# Side-chain variants of a nanobody against a BolA family regulator

The target was a BolA family transcriptional regulator from Pseudomonadota. Its site combined a helical face, the edge of a β-sheet and an adjoining loop.

Target sequence: MSAERKQLLEERLQPLQPSHLDIVDESHLHAGHAGSKSGASHFRLYIWTPQFAGLTTLARHRLVYDRVQDLMPYPIHALSIVAKEHL

Starting nanobody, numbered sequentially: EVQVVESGGGLVQPGGSLRLSCAASGFTPNDMIIAMGWYRQAPGNQHERVAIIPVNGSTDYPDSVKGRFTISRDNAKNTGYLQMNSLKSEDTAVYYCATGVLKELVTIRFYWGQGTQVTVSS

Predicted structure:
Amino acid sequence: MSAERKQLLEERLQPLQPSHLDIVDESHLHAGHAGSKSGASHFRLYIWTPQFAGLTTLARHRLVYDRVQDLMPYPIHALSIVAKEHL
Amino acid sequence: EVQVVESGGGLVQPGGSLRLSCAASGFTPNDMIIAMGWYRQAPGNQHERVAIIPVNGSTDYPDSVKGRFTISRDNAKNTGYLQMNSLKSEDTAVYYCATGVLKELVTIRFYWGQGTQVTVSS
């Protein structure tokens, strides 16, 4: 369920204290591939937090992954991340 | 195309040891491995994570295997390992390697292997 998986992501990401958090289900863009048969889901995450200050893009991705790793790769197969310090 | 292949499974007596290997290949220059993990599934059960090793960070294990299983990586070979000691009948399962990759500096995606059978019986 898309809404259930979004809620799981939101809950995991709260310790990063985001000033902005938007989660877009992009699974339909990948429906023609073998991953879609397994019920895999793809989300795009827009997340702004002061905790990204001074961090490289890779380090920001790792902070996000550390929070959501128990949800990957099952039930969330892929996560595209737009990570900014603030607006 | 990223590919993941497990090996090292087999039949072993209780108390025995096995070492599983996970070989990842097919990376583009902009791909970066960020984590490797081992999952297992016994018939009728859901997948259970048994070990995870992020490229930067601490390994993690559930209580059911802590102290008996050790995950490691060889970054130069893009290979992960699961050393399994003091094996018990309840460890019988198909073991899958999952490799997490940062694709094109945007997308974290996991690639699964085909699985390798581990059977612990006397």

In the starting model, CDR3 residues V106 and I108 paired their backbones with target I81 and L79. Binder M32, I34 and N56 lay against target helix residues L58, Y65 and R62, respectively, while binder Y39, F110 and W112 surrounded target P73.

All structures were modelled, and effects on binding were computed from them rather than measured. Each mutant was built on and compared with the best design so far, termed the template.

## N56K/V106Y

The N56K/V106Y mutant was predicted to bind worse. Binder N56 had touched target R62, and V106 had made backbone hydrogen bonds with target H61 and I81. Lysine beside arginine may have been repulsive, but no reliable pose was obtained.

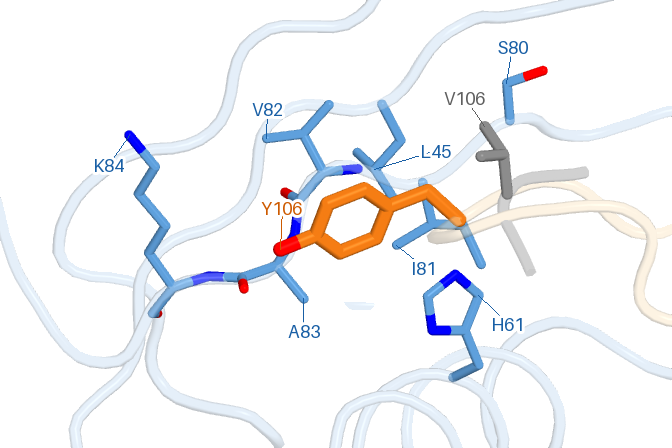
V106Y overlaid on the template's pose, with the old side chain gray, the new one orange, and target residues including H61 and I81 blue. Only one of the repeated predictions is pictured each time, with dashes for its possible hydrogen bonds; the discussion ignores those that don't recur across predictions.

## M32V/V55Y

With M32V/V55Y, predicted binding was far better, and this mutant became the template. Valine preserved position 32's contact with target L58, which binder L105 now also touched. In CDR2, V55 had lacked a steady partner, whereas tyrosine reached target R62. An aromatic ring against arginine plausibly helped, although neither mutation was tested alone.

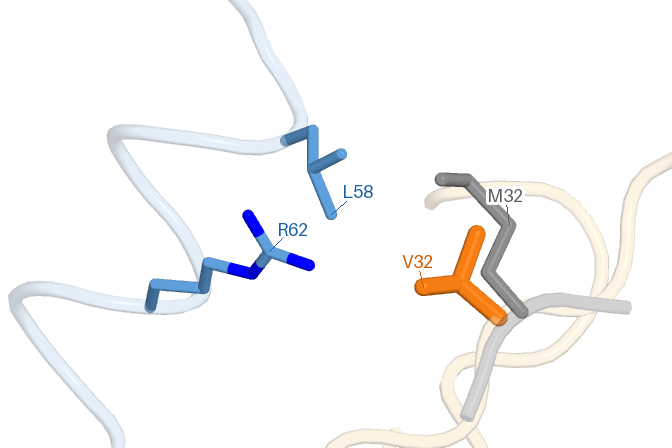
M32V beside target L58 and R62.

## Y55Q/T107Y

Y55Q/T107Y was predicted to bind far worse. It removed the ring against target R62 and the threonine that hydrogen-bonded to target S80. Either loss could have mattered, but the mutant could not be placed with confidence.

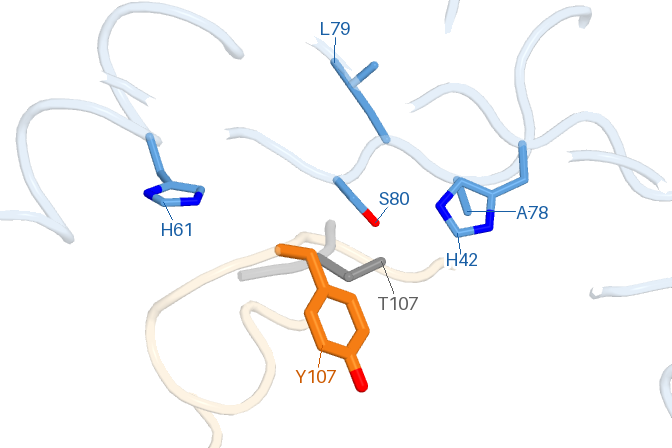
T107Y overlaid on the template's pose, near target A78, L79 and S80.

## L105H/V106K

The CDR3 pair L105H/V106K gave better predicted binding and was carried forward. Both positions kept their backbone hydrogen bonds, although histidine gave up leucine's packing against target L58. Binder Y55 gained contacts with target Y65 and D66, including a hydrogen bond to the latter, so the benefit may have been indirect.

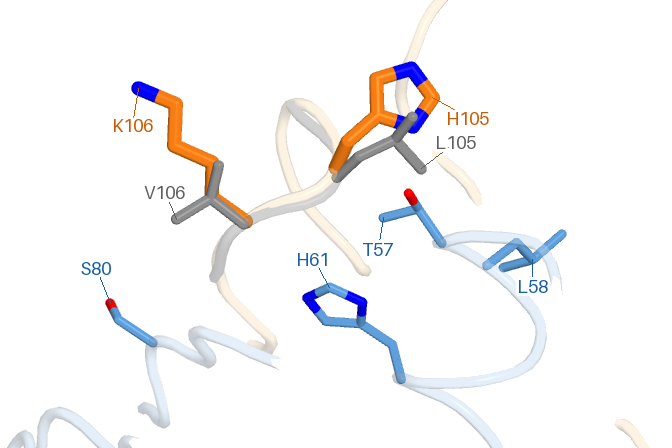
L105H and V106K with target L58, H61 and S80.

## V32W/K106L

Predicted binding became far worse with V32W/K106L. Tryptophan rested against target L58, which valine had only grazed in this template, and leucine retained the backbone bonds at 106. However, binder Y55 lost its contacts with target Y65 and D66, suggesting an unfavorable shift in CDR2.

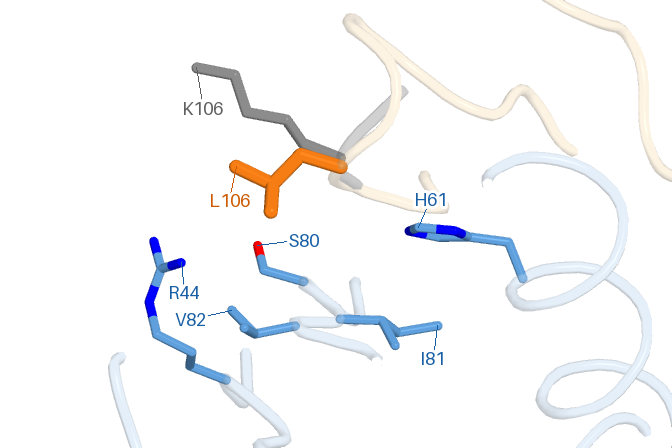
K106L near target H61, S80 and I81.

## L102E/H105I

The L102E/H105I mutant was expected to bind far worse. Binder L102 had packed against target L58 and H61, and the backbone of H105 had bonded to that histidine. No dependable pose emerged, but placing a carboxylate at a largely nonpolar contact was a possible cause.

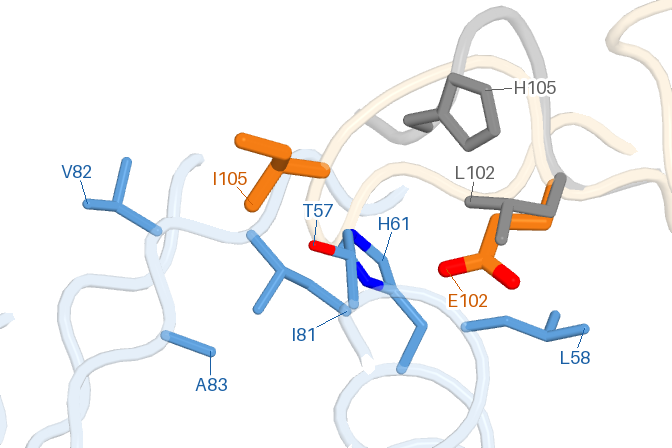
L102E and H105I overlaid on the template's pose, near target L58 and H61.

## R109E/F110W

R109E/F110W left predicted binding about the same and was not retained. Glutamate lost arginine's hydrogen bond to target H77 but still touched H77 and A78. Tryptophan preserved phenylalanine's contacts with target Y65, M72 and P73 and added packing against H77, suggesting room for a larger ring.

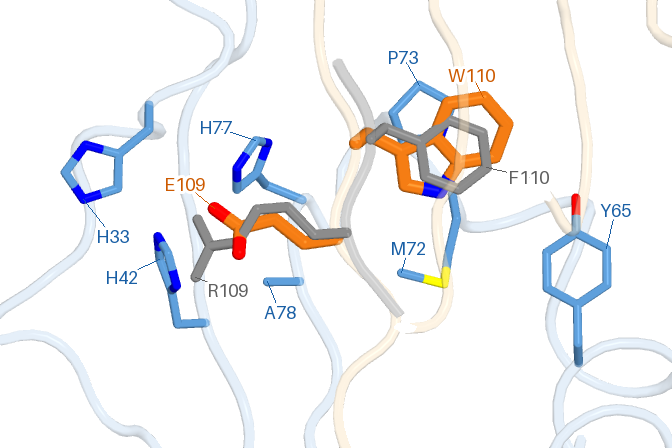
R109E and F110W with target Y65, M72, P73 and H77.

## F110T

On its own, F110T made predicted binding far worse. Threonine still touched target P73 and added hydrogen bonds with target H77, but no longer reached Y65 or M72. Binder Y55 also lost target D66, and binder R109 its hydrogen bond to H77. The new polar contacts apparently could not replace aromatic packing.

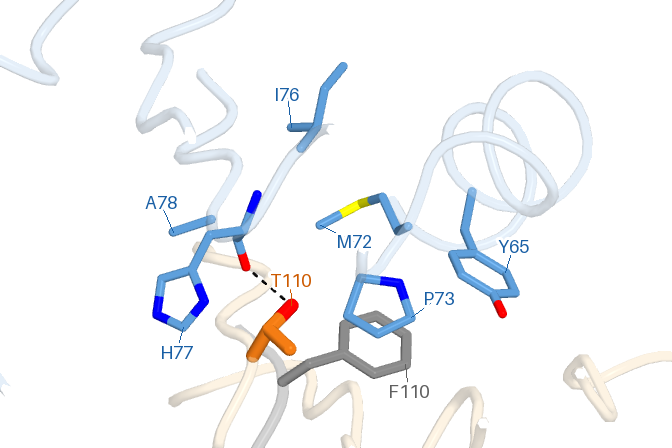
F110T among target Y65, M72, P73 and H77.

## P54H

P54H was predicted to bind better and entered the template. Proline had scarcely reached target Y65 and Q69, whereas histidine packed against and hydrogen-bonded to both. Its polar ring seemingly suited this helical surface well enough to outweigh the loss of binder A35 and F110 contacts with target Y65.

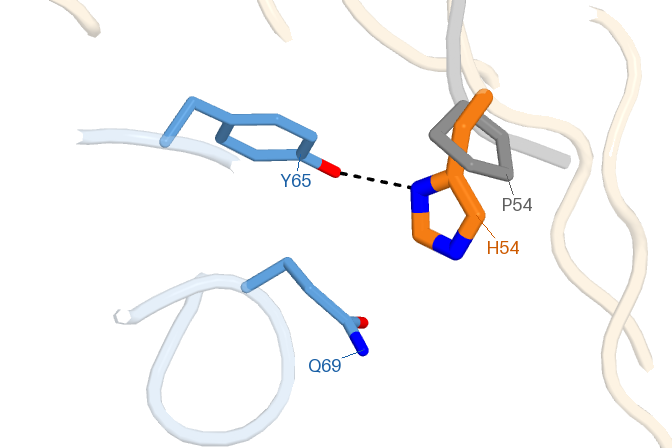
P54H beside target Y65 and Q69.

## T107H/I108V

For T107H/I108V, the prediction was far worse binding. Histidine maintained threonine's interactions with target S80, but the shorter valine lost target Y65 and I81, keeping M72 and the backbone bond to L79. Binder R109 and F110 also lost contacts with target H77. An underfilled hydrophobic contact was plausible, though I108V was not isolated.

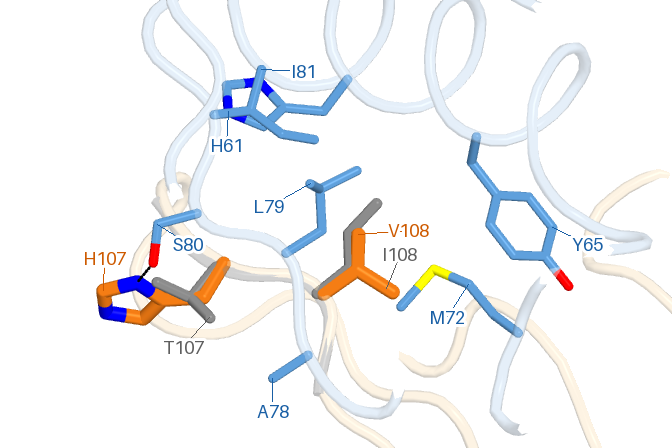
T107H and I108V with target Y65, M72, S80 and I81.

## I34Y/T107Q

I34Y/T107Q was computed to bind far worse. Tyrosine extended position 34's contacts from target Y65 to L58 and R62, while glutamine kept the bond to target S80 and reached A78. Binder V32, H54 and R109 each lost packing, so the larger residues may have displaced their neighbors.

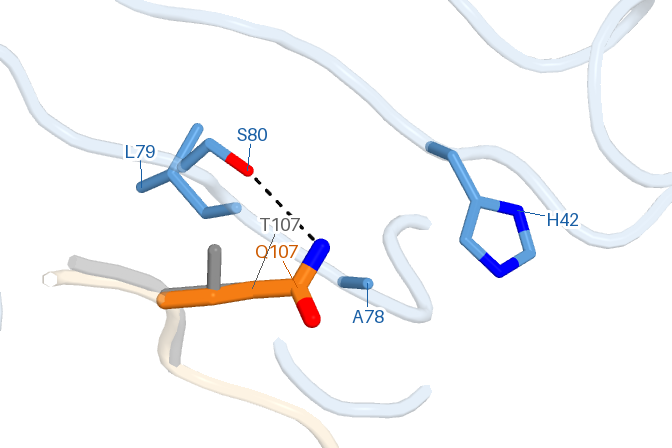
T107Q near target A78 and S80.

## I34W/T107M

Worse binding was predicted for I34W/T107M. Tryptophan spread beyond target Y65 to L58, H61 and R62, and methionine lay along target A78 to S80 without threonine's hydrogen bond. Binder R49 gained a bond to the backbone of target Q69, but binder V32 and I108 lost target L58 and I81, respectively. Added bulk seemed to compromise existing packing.

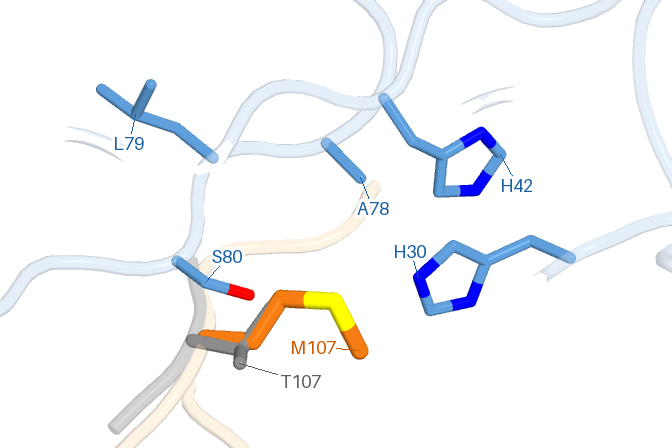
T107M alongside target A78, L79 and S80.

## L102I/H105L

The L102I/H105L mutant was predicted to bind better and became the template. Isoleucine kept position 102 against target H61. Restoring leucine at 105 recovered packing with target L58 while preserving the backbone bond to H61, and binder I34 gained target R62. Closer aliphatic coverage of the helix may explain the gain.

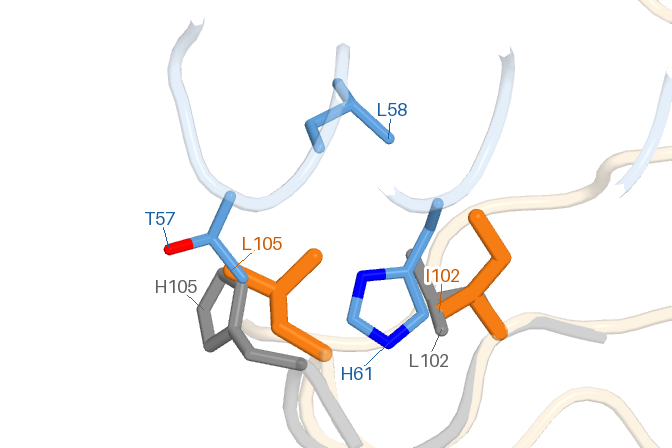
L102I and H105L with target T57, L58 and H61.

## R109E

Alone, R109E made little difference to predicted binding, and the template kept arginine. Glutamate likewise hydrogen-bonded to target H77 and touched H77 and A78, suggesting that charge mattered little here.

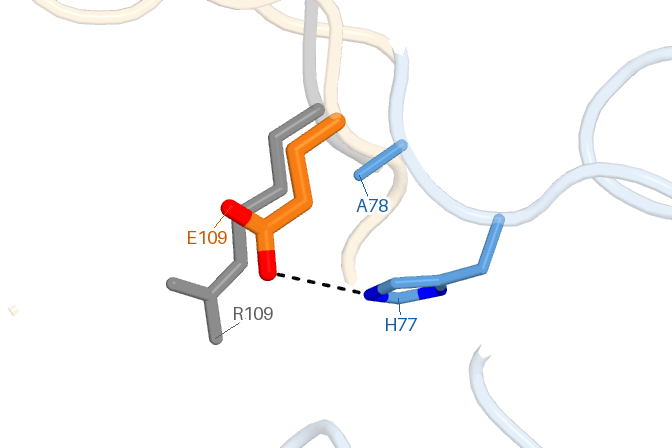
R109E beside target H77 and A78.

## I34F

I34F was predicted to bind far worse. Phenylalanine retained target Y65 but lost isoleucine's contact with target R62. That loss alone hardly explained so large an effect, although the tyrosine and tryptophan mutants were also consistent with aromatic rings fitting poorly here.

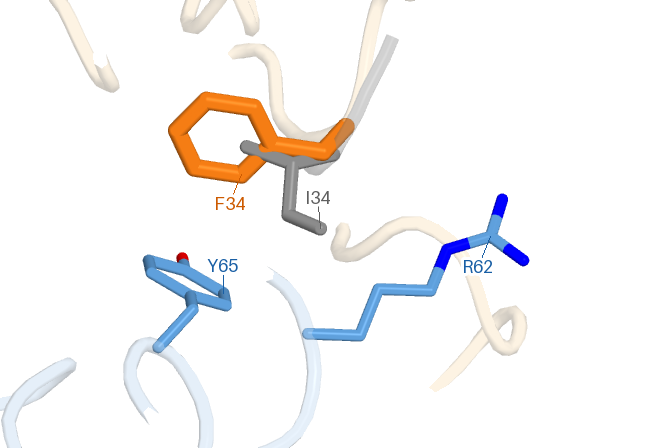
I34F with target R62 and Y65.

## Y55F/T107W

Y55F/T107W led to far worse predicted binding. Both positions kept their packing partners, but removing their hydroxyl groups eliminated the hydrogen bonds to target D66 and S80. Binder K106 also lost its bond to target H61, and binder I34 lost target R62, although binder F110 regained target Y65. Lost polar bonds and tryptophan's bulk could both have contributed.

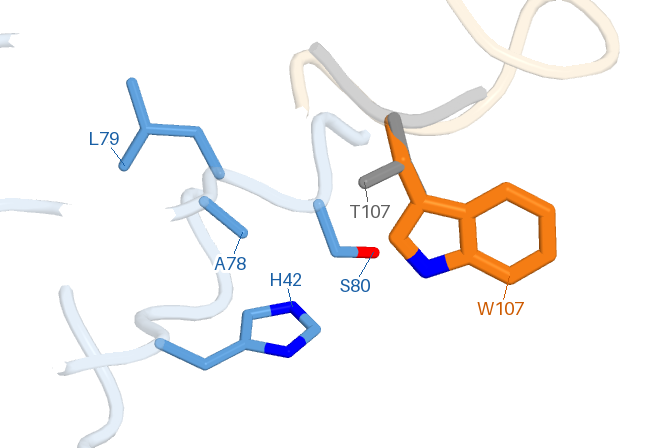
T107W near target H42, A78 and S80.

## H54Q

Predicted binding was essentially unchanged by H54Q, which was not adopted. Glutamine preserved histidine's hydrogen bond and packing with target Y65 but lost target Q69, suggesting that the latter contact was dispensable.

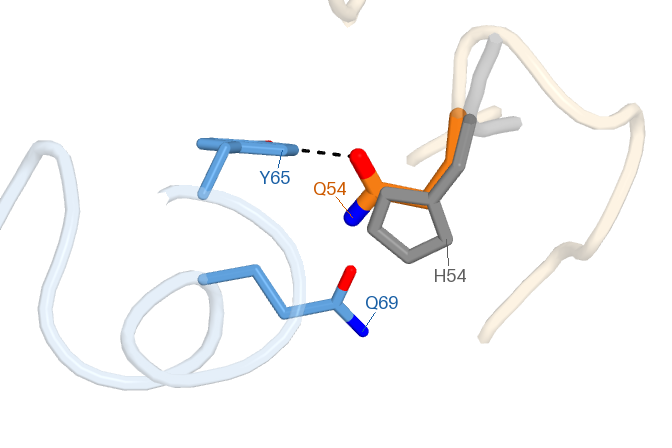
H54Q beside target Y65 and Q69.

## V32Y/R109Y

V32Y/R109Y was expected to bind about as well as the template, which stayed in place. Like valine, Y32 touched target L58. Binder Y109 kept target A78 but gave up arginine's interactions with H77. Both positions appeared tolerant, unless opposing effects cancelled.

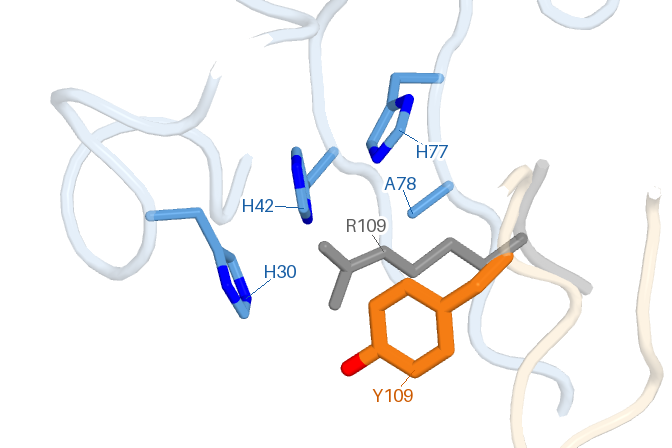
R109Y near target H77 and A78.

## M32V/P54H/V55Y/L102I/V106K

The best design carried these mutations and was predicted, with a confidently modelled interface, to bind far better than the start.

Final sequence: EVQVVESGGGLVQPGGSLRLSCAASGFTPNDVIIAMGWYRQAPGNQHERVAIIHYNGSTDYPDSVKGRFTISRDNAKNTGYLQMNSLKSEDTAVYYCATGVIKELKTIRFYWGQGTQVTVSS

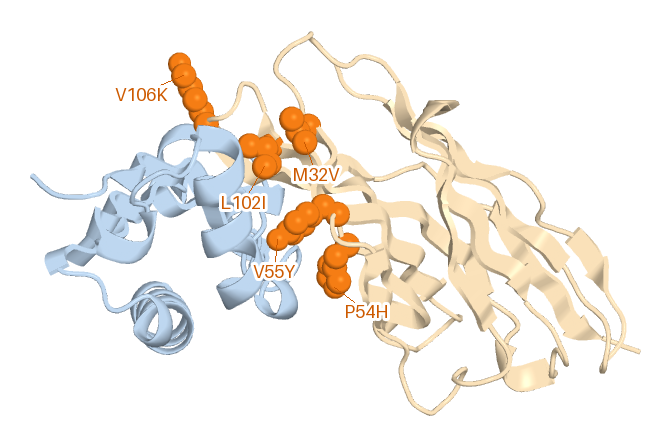
The final complex, with the target pale blue, the binder pale orange and side chains differing from the start as orange spheres.

For this target, the predictions favored a CDR3 whose backbone at 106 and 108 paired with target I81 and L79. Preferred side chains were a small hydroxyl-bearing threonine at 107 for target S80, isoleucine at 108 for target Y65, M72 and I81, and an aromatic ring at 110 for target M72 and P73.

Along the target helix, they favored aliphatic binder residues at 34, 102 and 105, histidine or glutamine at 54 to hydrogen-bond with target Y65, and tyrosine at 55 to span target R62, Y65 and D66. Lysine was accommodated at 106, and position 109 accepted either charge.

The clearest choices to avoid were an aromatic at 34 and a small polar residue at 110. On the weaker evidence of paired mutations, the predictions also disfavored enlarging 107, shortening 108, placing an acid at 102 or replacing tyrosine at 55.